# Shaping a minibinder for a RimI-like acetylase

The target was the ribosomal protein S18 acetylase RimI-like enzyme.

Target sequence: MIELKKVEKRTEFKSIEKLANEILHEVYDPIIPSEHTDYFLAKFQSEKAIENQITNENFVYYLLNFDGKSVGYLGIQILNNKLILSKLYILKSFRGLKIGKTALEFAHKFARKKRFDKIELIVNQKNKNTIDIYLKNGFKIVESIVNSFPNGHSVEDYKMEKLITENY

Starting minibinder: MSFEEELIEFGAEVLRRFGDEEERREYERRVEEIRRRRKDEPTYAIANLVLEAAELVRKVLEEKGDEESRREYERLVSLFFAEYFLYR

Folding the sequences together gives this model.
């Protein structure tokens, strides 16, 4: 059973912090130095940072629960009458169980209820499986964003959008 | 303080120490635009502005900087890259 639980309490902020620590190290340690992931976690995915994002930066967080266990999280941000799908992270051992799709369906219903114009996200161009999932769920590629860093690395993303309409 | 902001502040220091008046004015203009847009836009929407400002700093350091400043620039760029990559 897949359930989304709105994050509102400090114990839930701690749950996100713990999940972020595990998931982000698992995903990014092969790509960037582990201490850089630690700096990011402390700055942006700590209990205090998550509370600040919810309180001051228009974030809403949800724990993704599978059979009563928190196995991932969804972070959305509301800006300029649109919903930014900012974070969607799932523990590796729980991927492929439709948890991500359920979160996307939830975000769509959220945006529709709130009468937002669209859902927007950024995805790395190399992440073809995730892009395919977004395309199948009604997102379209609207922009290619390439940022070349002076250190020789580049980040190549697609901006994708799903338009929310009142007419059905 | 984000590494984006640390890089911006380091760049201001570089321009004060090594930049000419025109370079300093240009950098200040770019930083003002970044901070103005940051209020209402997500980080990925302004990343190119930050990188353009950083390129001005890189050029000044390449021509006029010292070795210590070049190393610190490289370190901050690497940390900003990781921050951007993970945050978006």
């Amino acid at each position: 059973m897949i359930e989304l639980k709105k994050v509102e309490k400090r114990t839930e902020f701690k749950s996100i912090e713990k999940l972020a620590n595990e998931i982000l190290h698992e995903v990014y340690d092969p790509i960037i130095p582990s201490e850089h992931t630690d700096y990011f976690l402390a700055k942006f995915q700590s209990e205090k940072a998550i509370e600040n994002q919810i309180t001051n930066e228009n974030f809403v967080y949800y724990l993704l629960n599978f059979d009563g266990k928190s196995v991932g999280y969804l972070g959305i941000q509301i800006l300029n009458n649109k919903l930014i799908l900012s974070k969607l992270y799932i523990l590796k051992s729980f991927r492929g169980l439709k948890i991500g799709k359920t979160a996307l369906e939830f975000a769509h219903k959220f945006a529709r209820k709130k009468r937002f114009d669209k859902i927007e996200l950024i995805v790395n161009q190399k992440n073809k499986n995730t892009i395919d999932i977004y395309l199948k769920n009604g997102f379209k590629i609207v922009e290619s964003i390439v940022n070349s860093f002076p250190n020789g690395h580049s980040v190549e993303d697609y901006k994708m959008e799903k338009l929310i309409t009142e007419n059905y | 303080m984000s590494f984006e902001e640390e890089l911006i502040e380091f760049g201001a220091e570089v321009l004060r120490r090594f930049g000419d008046e025109e370079e300093r004015r240009e950098y200040e203009r770019r930083v003002e635009e970044i901070r103005r847009r940051r209020k209402d836009e997500p980080t990925y929407a302004i990343a190119n502005l930050v990188l353009e400002a950083a390129e001005l700093v890189r050029k000044v350091l390449e021509e006029k900087g010292d070795e210590e400043s070049r190393r610190e620039y490289e370190r901050l760029v690497s940390l900003f890259f990781a921050e951007y990559f993970l945050y978006r």

All structures and binding effects here were computed rather than measured, so they may be mistaken.

## The fourth helix and its neighbours

With E83P and F85R, written here as E83->P + F85->R, the predicted verdict for binding was severe impairment. In the binder's fourth helix, E83 had rested against target F44, and F85 against target Y28, I31 and V155. No reliable pose emerged, perhaps because proline disrupts helices and arginine brought charge to a greasy patch. The starting design remained the incumbent, the best so far.

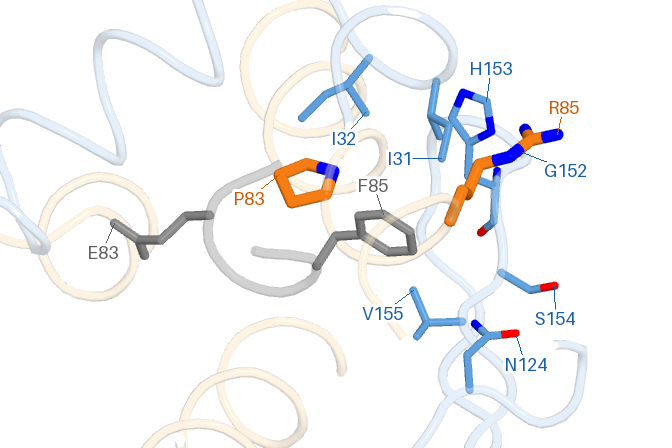
E83->P + F85->R overlaid on the earlier pose near target I31, I32 and V155, with old side chains gray, new ones orange and target residues blue. Throughout, dashed lines are the polar contacts of just the one model drawn; the text counts only contacts that most of the models share.

With L15->I + Y44->W + L51->V introduced, predicted affinity fell. In the third helix, tryptophan reached target I145 and K159 but lost tyrosine's hydrogen bond to target E120. The shorter valine kept target F149 and let go of N147, while binder position 15 made no lasting contact either way. The added packing apparently did not repay the losses.

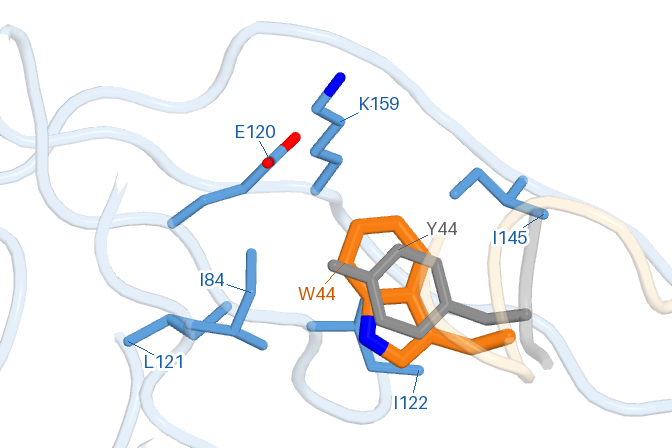
Y44->W beside target E120, I122, I145 and K159.

When E83->F + L86->W went into the binder, modelled affinity dropped sharply. L86 had nestled among target Y28, I32 and F40, and E83 beside target F44. Two bulky rings may have overfilled that surface, though the variant could not be placed well enough to tell.

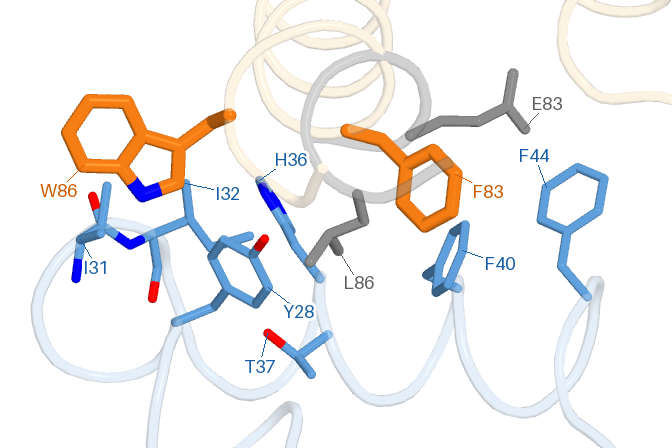
E83->F + L86->W overlaid on the earlier pose near target Y28, I32, F40 and F44.

Honestly, the P42->V + F81->Y variant looked like a big step backward in predicted binding. Loop residue P42 had touched target L79, and F81 had lain against target F149, H153 and V155. Losing proline could loosen the loop, while tyrosine adds a polar hydroxyl, but the uncertain pose left the cause open.

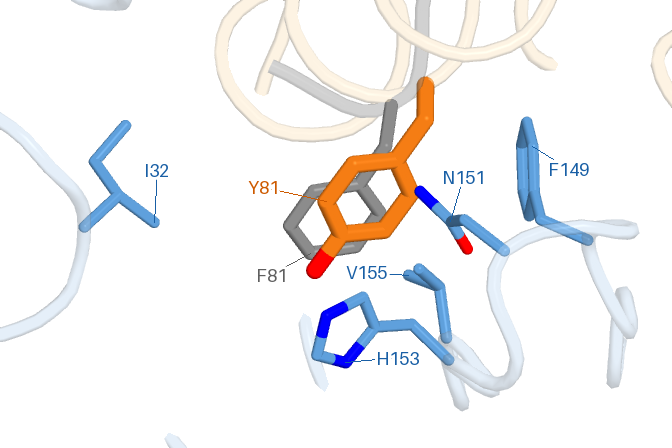
F81->Y near target F149, H153 and V155.

For F81->I + E83->N + L86->V, the computed verdict was heavy impairment, with no dependable pose. Isoleucine removed the ring facing target F149, asparagine shortened the side chain by target F44, and valine offered less reach toward target F40. Isoleucine and valine also branch close to the backbone, which may have weakened the helix.

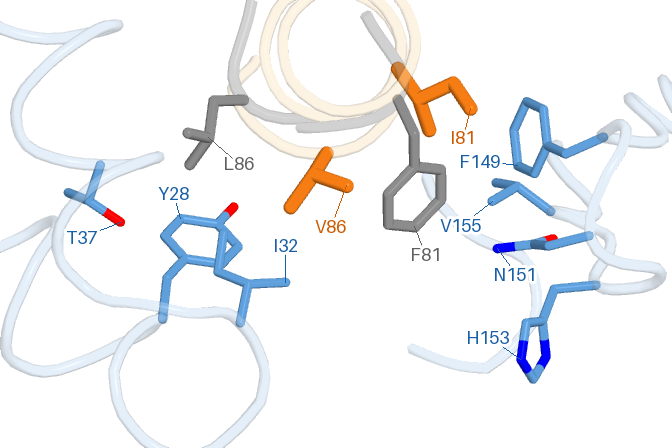
F81->I and L86->V near target Y28, I32, F149 and V155.

## The ends of the chain

With M1->K + Y87->I introduced, expected affinity declined from that of the starting design. Position 1 kept its backbone hydrogen bond to target K43. In the tail, isoleucine still met target F40 and F44, but the backbone hydrogen bond to target K87 disappeared. Binder Y44 also switched its hydrogen bond from target E120 to E143, so the effects extended beyond the tail.

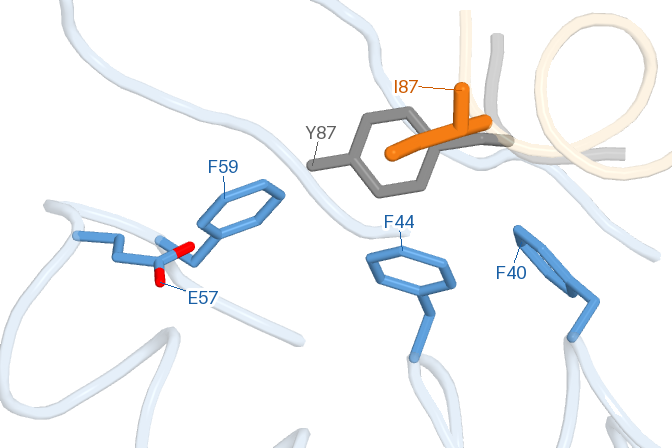
Y87->I beside target F40 and F44.

Putting Y87->L + R88->M into the binder lowered predicted affinity. Leucine retained target F40 but lost F44 and the backbone bond to K87. Methionine, being uncharged, could not keep arginine's salt bridge to target D157, and it moved from target I122 to N124. Either change could have loosened the tail.

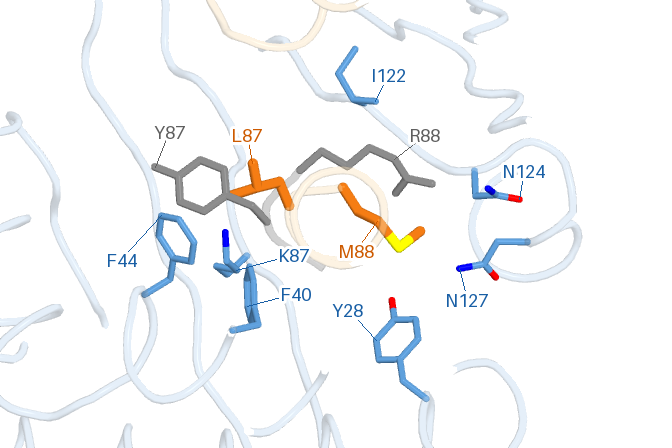
Y87->L + R88->M near target F40, F44, I122 and N124.

## The helical face around target F149

The Y73->F + L79->F + L86->P variant looked like a step backward in the predictions. Both phenylalanines kept their predecessors' partners, target P150 for position 73 and target H36 and Y39 for position 79. Proline traded leucine's hydrophobic packing for a backbone hydrogen bond to target Y28. Nearby, binder Y84 lost its bond to target N147, suggesting a disturbed helix end.

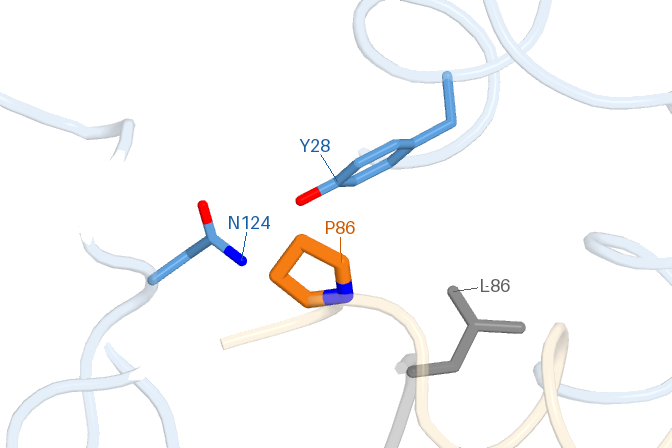
L86->P near target Y28 and N124, with the old binder overlaid on the new pose.

Once Y44->Q + L51->F + L79->Q was introduced, the predicted verdict was major impairment. Glutamines replaced side chains that had covered target I122, H36 and Y39, while position 51 grew beside target N147 and F149. Lost hydrophobic surface and crowding were both plausible, but there was no trustworthy pose to check.

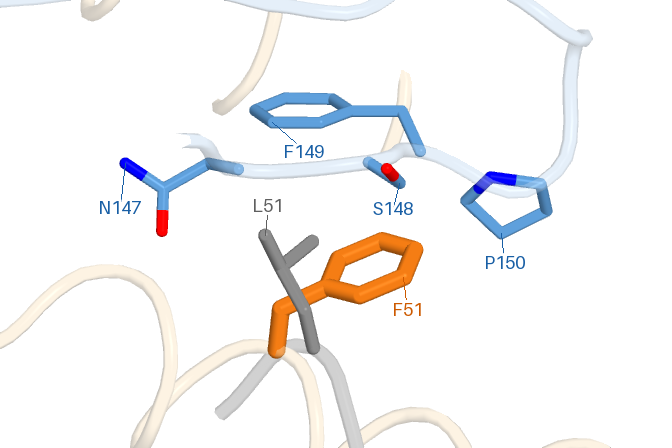
L51->F beside target N147 and F149.

With L51->M + F81->E + Y84->F introduced, computed affinity plunged and the binder found no convincing placement. Glutamate put a charge where a ring had met target F149 and V155, probably a costly swap. Position 84, previously hydrogen-bonded to target N147, lost its hydroxyl, and position 51 became more flexible.

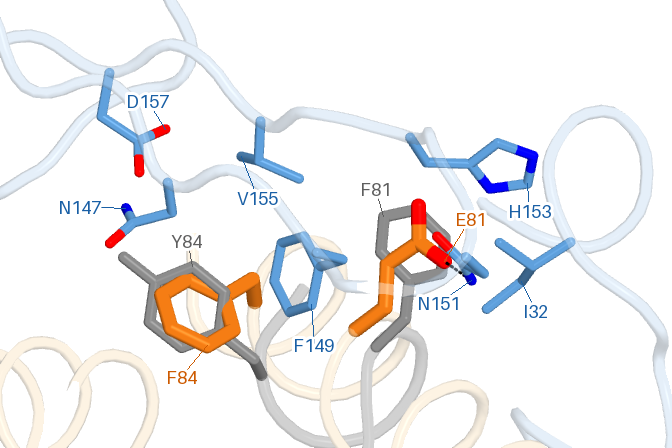
F81->E and Y84->F near target N147, F149 and V155.

When E55->F + F85->L went into the binder, predicted affinity rose greatly. E55, in the third helix, had made no steady contact, whereas phenylalanine spread across target S148, F149 and P150. Aromatic rings pack well against both proline and other rings. The smaller L85 gave up target I31, kept Y28 and V155, and added a backbone hydrogen bond to Y28.

Elsewhere, binder R58 bonded to the backbone of target P150, and binder L86 reached target L24. The newly covered patch was an appealing explanation, although neither change was tested alone. This variant became the incumbent.

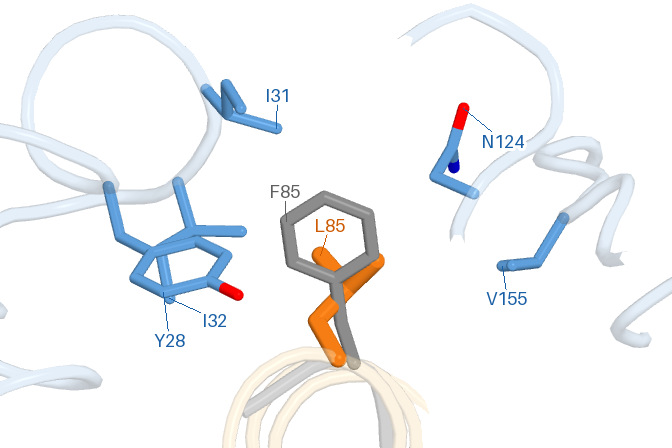
F85->L among target Y28, I31 and V155.

Honestly, S78->G + F81->Y looked like an improvement in modelled binding, and both changes were carried forward. The contacts did not explain why. Position 78 still only grazed target H36 and N151, and tyrosine met the same target residues as phenylalanine: I32, F149, H153 and V155. F81->Y had lost earlier alongside P42->V, so its partner change or the surrounding design probably mattered.

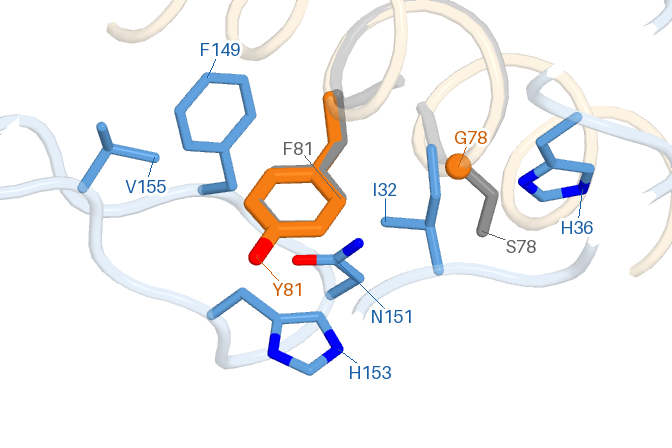
S78->G + F81->Y near target H36, F149, N151 and H153.

## The flanks at target Y39 and P150

For F3->A + N48->Q + R58->K, the predicted verdict was improvement, making this the new incumbent. In the first helix, alanine gave up packing against target K43 but stayed on Y39 and gained a backbone hydrogen bond to it. Binder E83 also bonded to target Y39, so removing the ring may have made room around that tyrosine.

Q48 remained at the fringe of target N147, and K58 preserved the bond to the backbone of target P150. The gain came despite losing a salt bridge between binder E6 and target K43.

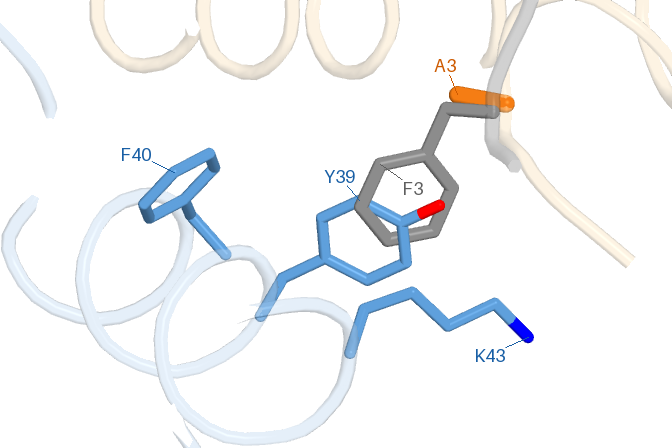
F3->A beside target Y39, F40 and K43.

With L51->S + L79->R introduced, expected affinity fell steeply. Serine made a hydrogen bond to the backbone of target S148 but abandoned leucine's packing against N147 and F149. Arginine still lay along target H36 and Y39, while binder A3 lost its packing on Y39. The new bond seemed a poor substitute for hydrophobic contact.

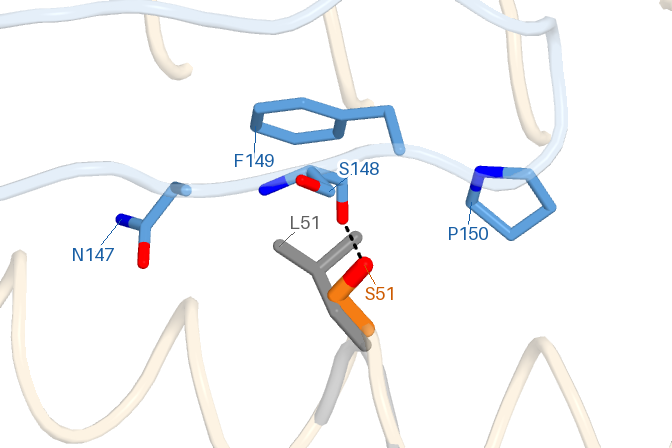
L51->S beside target N147, S148 and F149.

Putting F55->E + E83->L + L86->M into the binder sharply reduced predicted affinity. Restoring glutamate at 55 gave up its contacts with target S148, F149 and P150, and L83 held neither target Y39 nor F44. The whole pose shifted, with methionine leaving target Y28 and T37 and reaching F44, Q53 and F59. Losing anchors on both flanks may have let the binder slide.

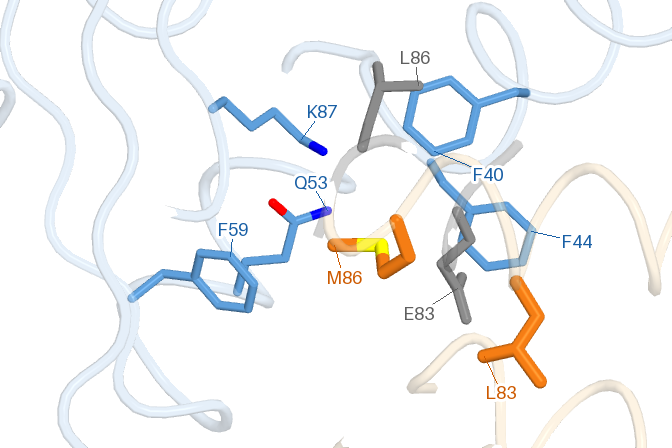
E83->L and L86->M near target F40, F44 and F59, with the old binder overlaid on the new pose.

The M1->Y + L51->F variant looked like a long step backward in computed binding. Position 1 kept its backbone bond to target K43, and phenylalanine still touched target N147 and F149. Binder L86 lost target T37, while binder R88 regained its salt bridge to target D157. These modest differences left so large a drop unexplained.

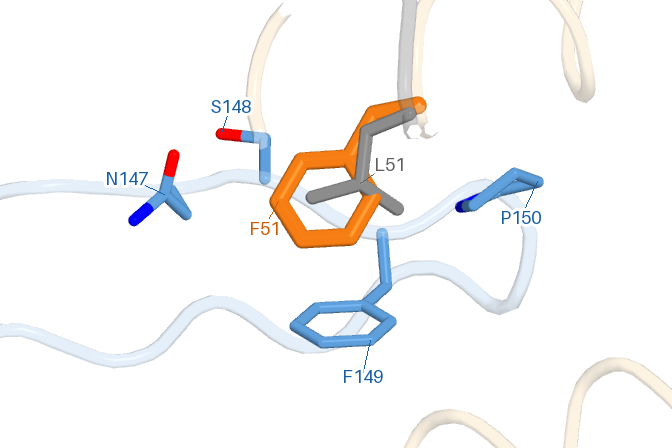
L51->F near target N147, F149 and P150.

With G78->S + L79->E, the predicted verdict was strong impairment. Serine, like glycine, hardly brushed the target. Glutamate kept target H36 but lost Y39, and binder A3 and E83 lost their hydrogen bonds to that tyrosine too. Added charge may have unsettled this cluster, and a renewed salt bridge from binder R88 to target D157 did not rescue it.

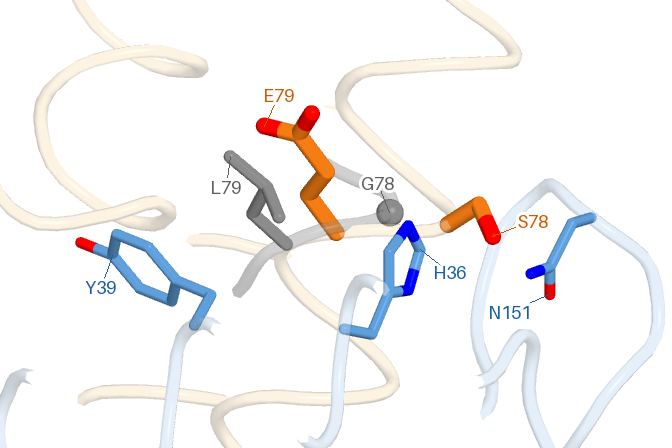
G78->S + L79->E near target H36, Y39 and N151.

## The whole interface

The best design combined F3->A + N48->Q + E55->F + R58->K + S78->G + F81->Y + F85->L. It was predicted to bind far better than the start, with a confidently modelled interface.

Final sequence: MSAEEELIEFGAEVLRRFGDEEERREYERRVEEIRRRRKDEPTYAIAQLVLEAAFLVKKVLEEKGDEESRREYERLVGLFYAEYLLYR

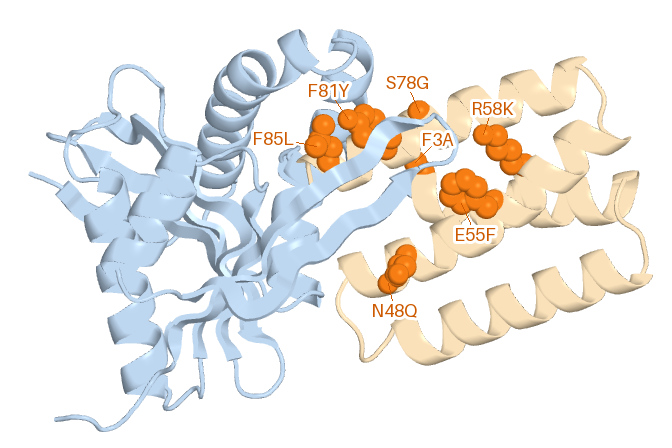
The final complex, with the target pale blue, the binder pale orange and the changed side chains as orange spheres.

The predictions favored hydrophobic cover around target F149 and P150: leucine at binder position 51 and aromatic rings at 55, 80, 81 and 84, edged by a hydrogen bond donor at 58. Around target Y39, they favored a small residue at binder position 3, leucine at 79 and a hydrogen-bonding glutamate at 83. Binder leucines 85 and 86 covered target Y28, while binder Y87 lay against target F40 and F44.

Because changes always came in groups, these preferences were inferences. Still, every variant that replaced binder L51, L79, E83, L86 or Y87 fared worse. The predictions also argued against proline in the fourth helix, charge at binder positions 55, 79, 81 and 85, and giving up hydrophobic packing for an isolated hydrogen bond.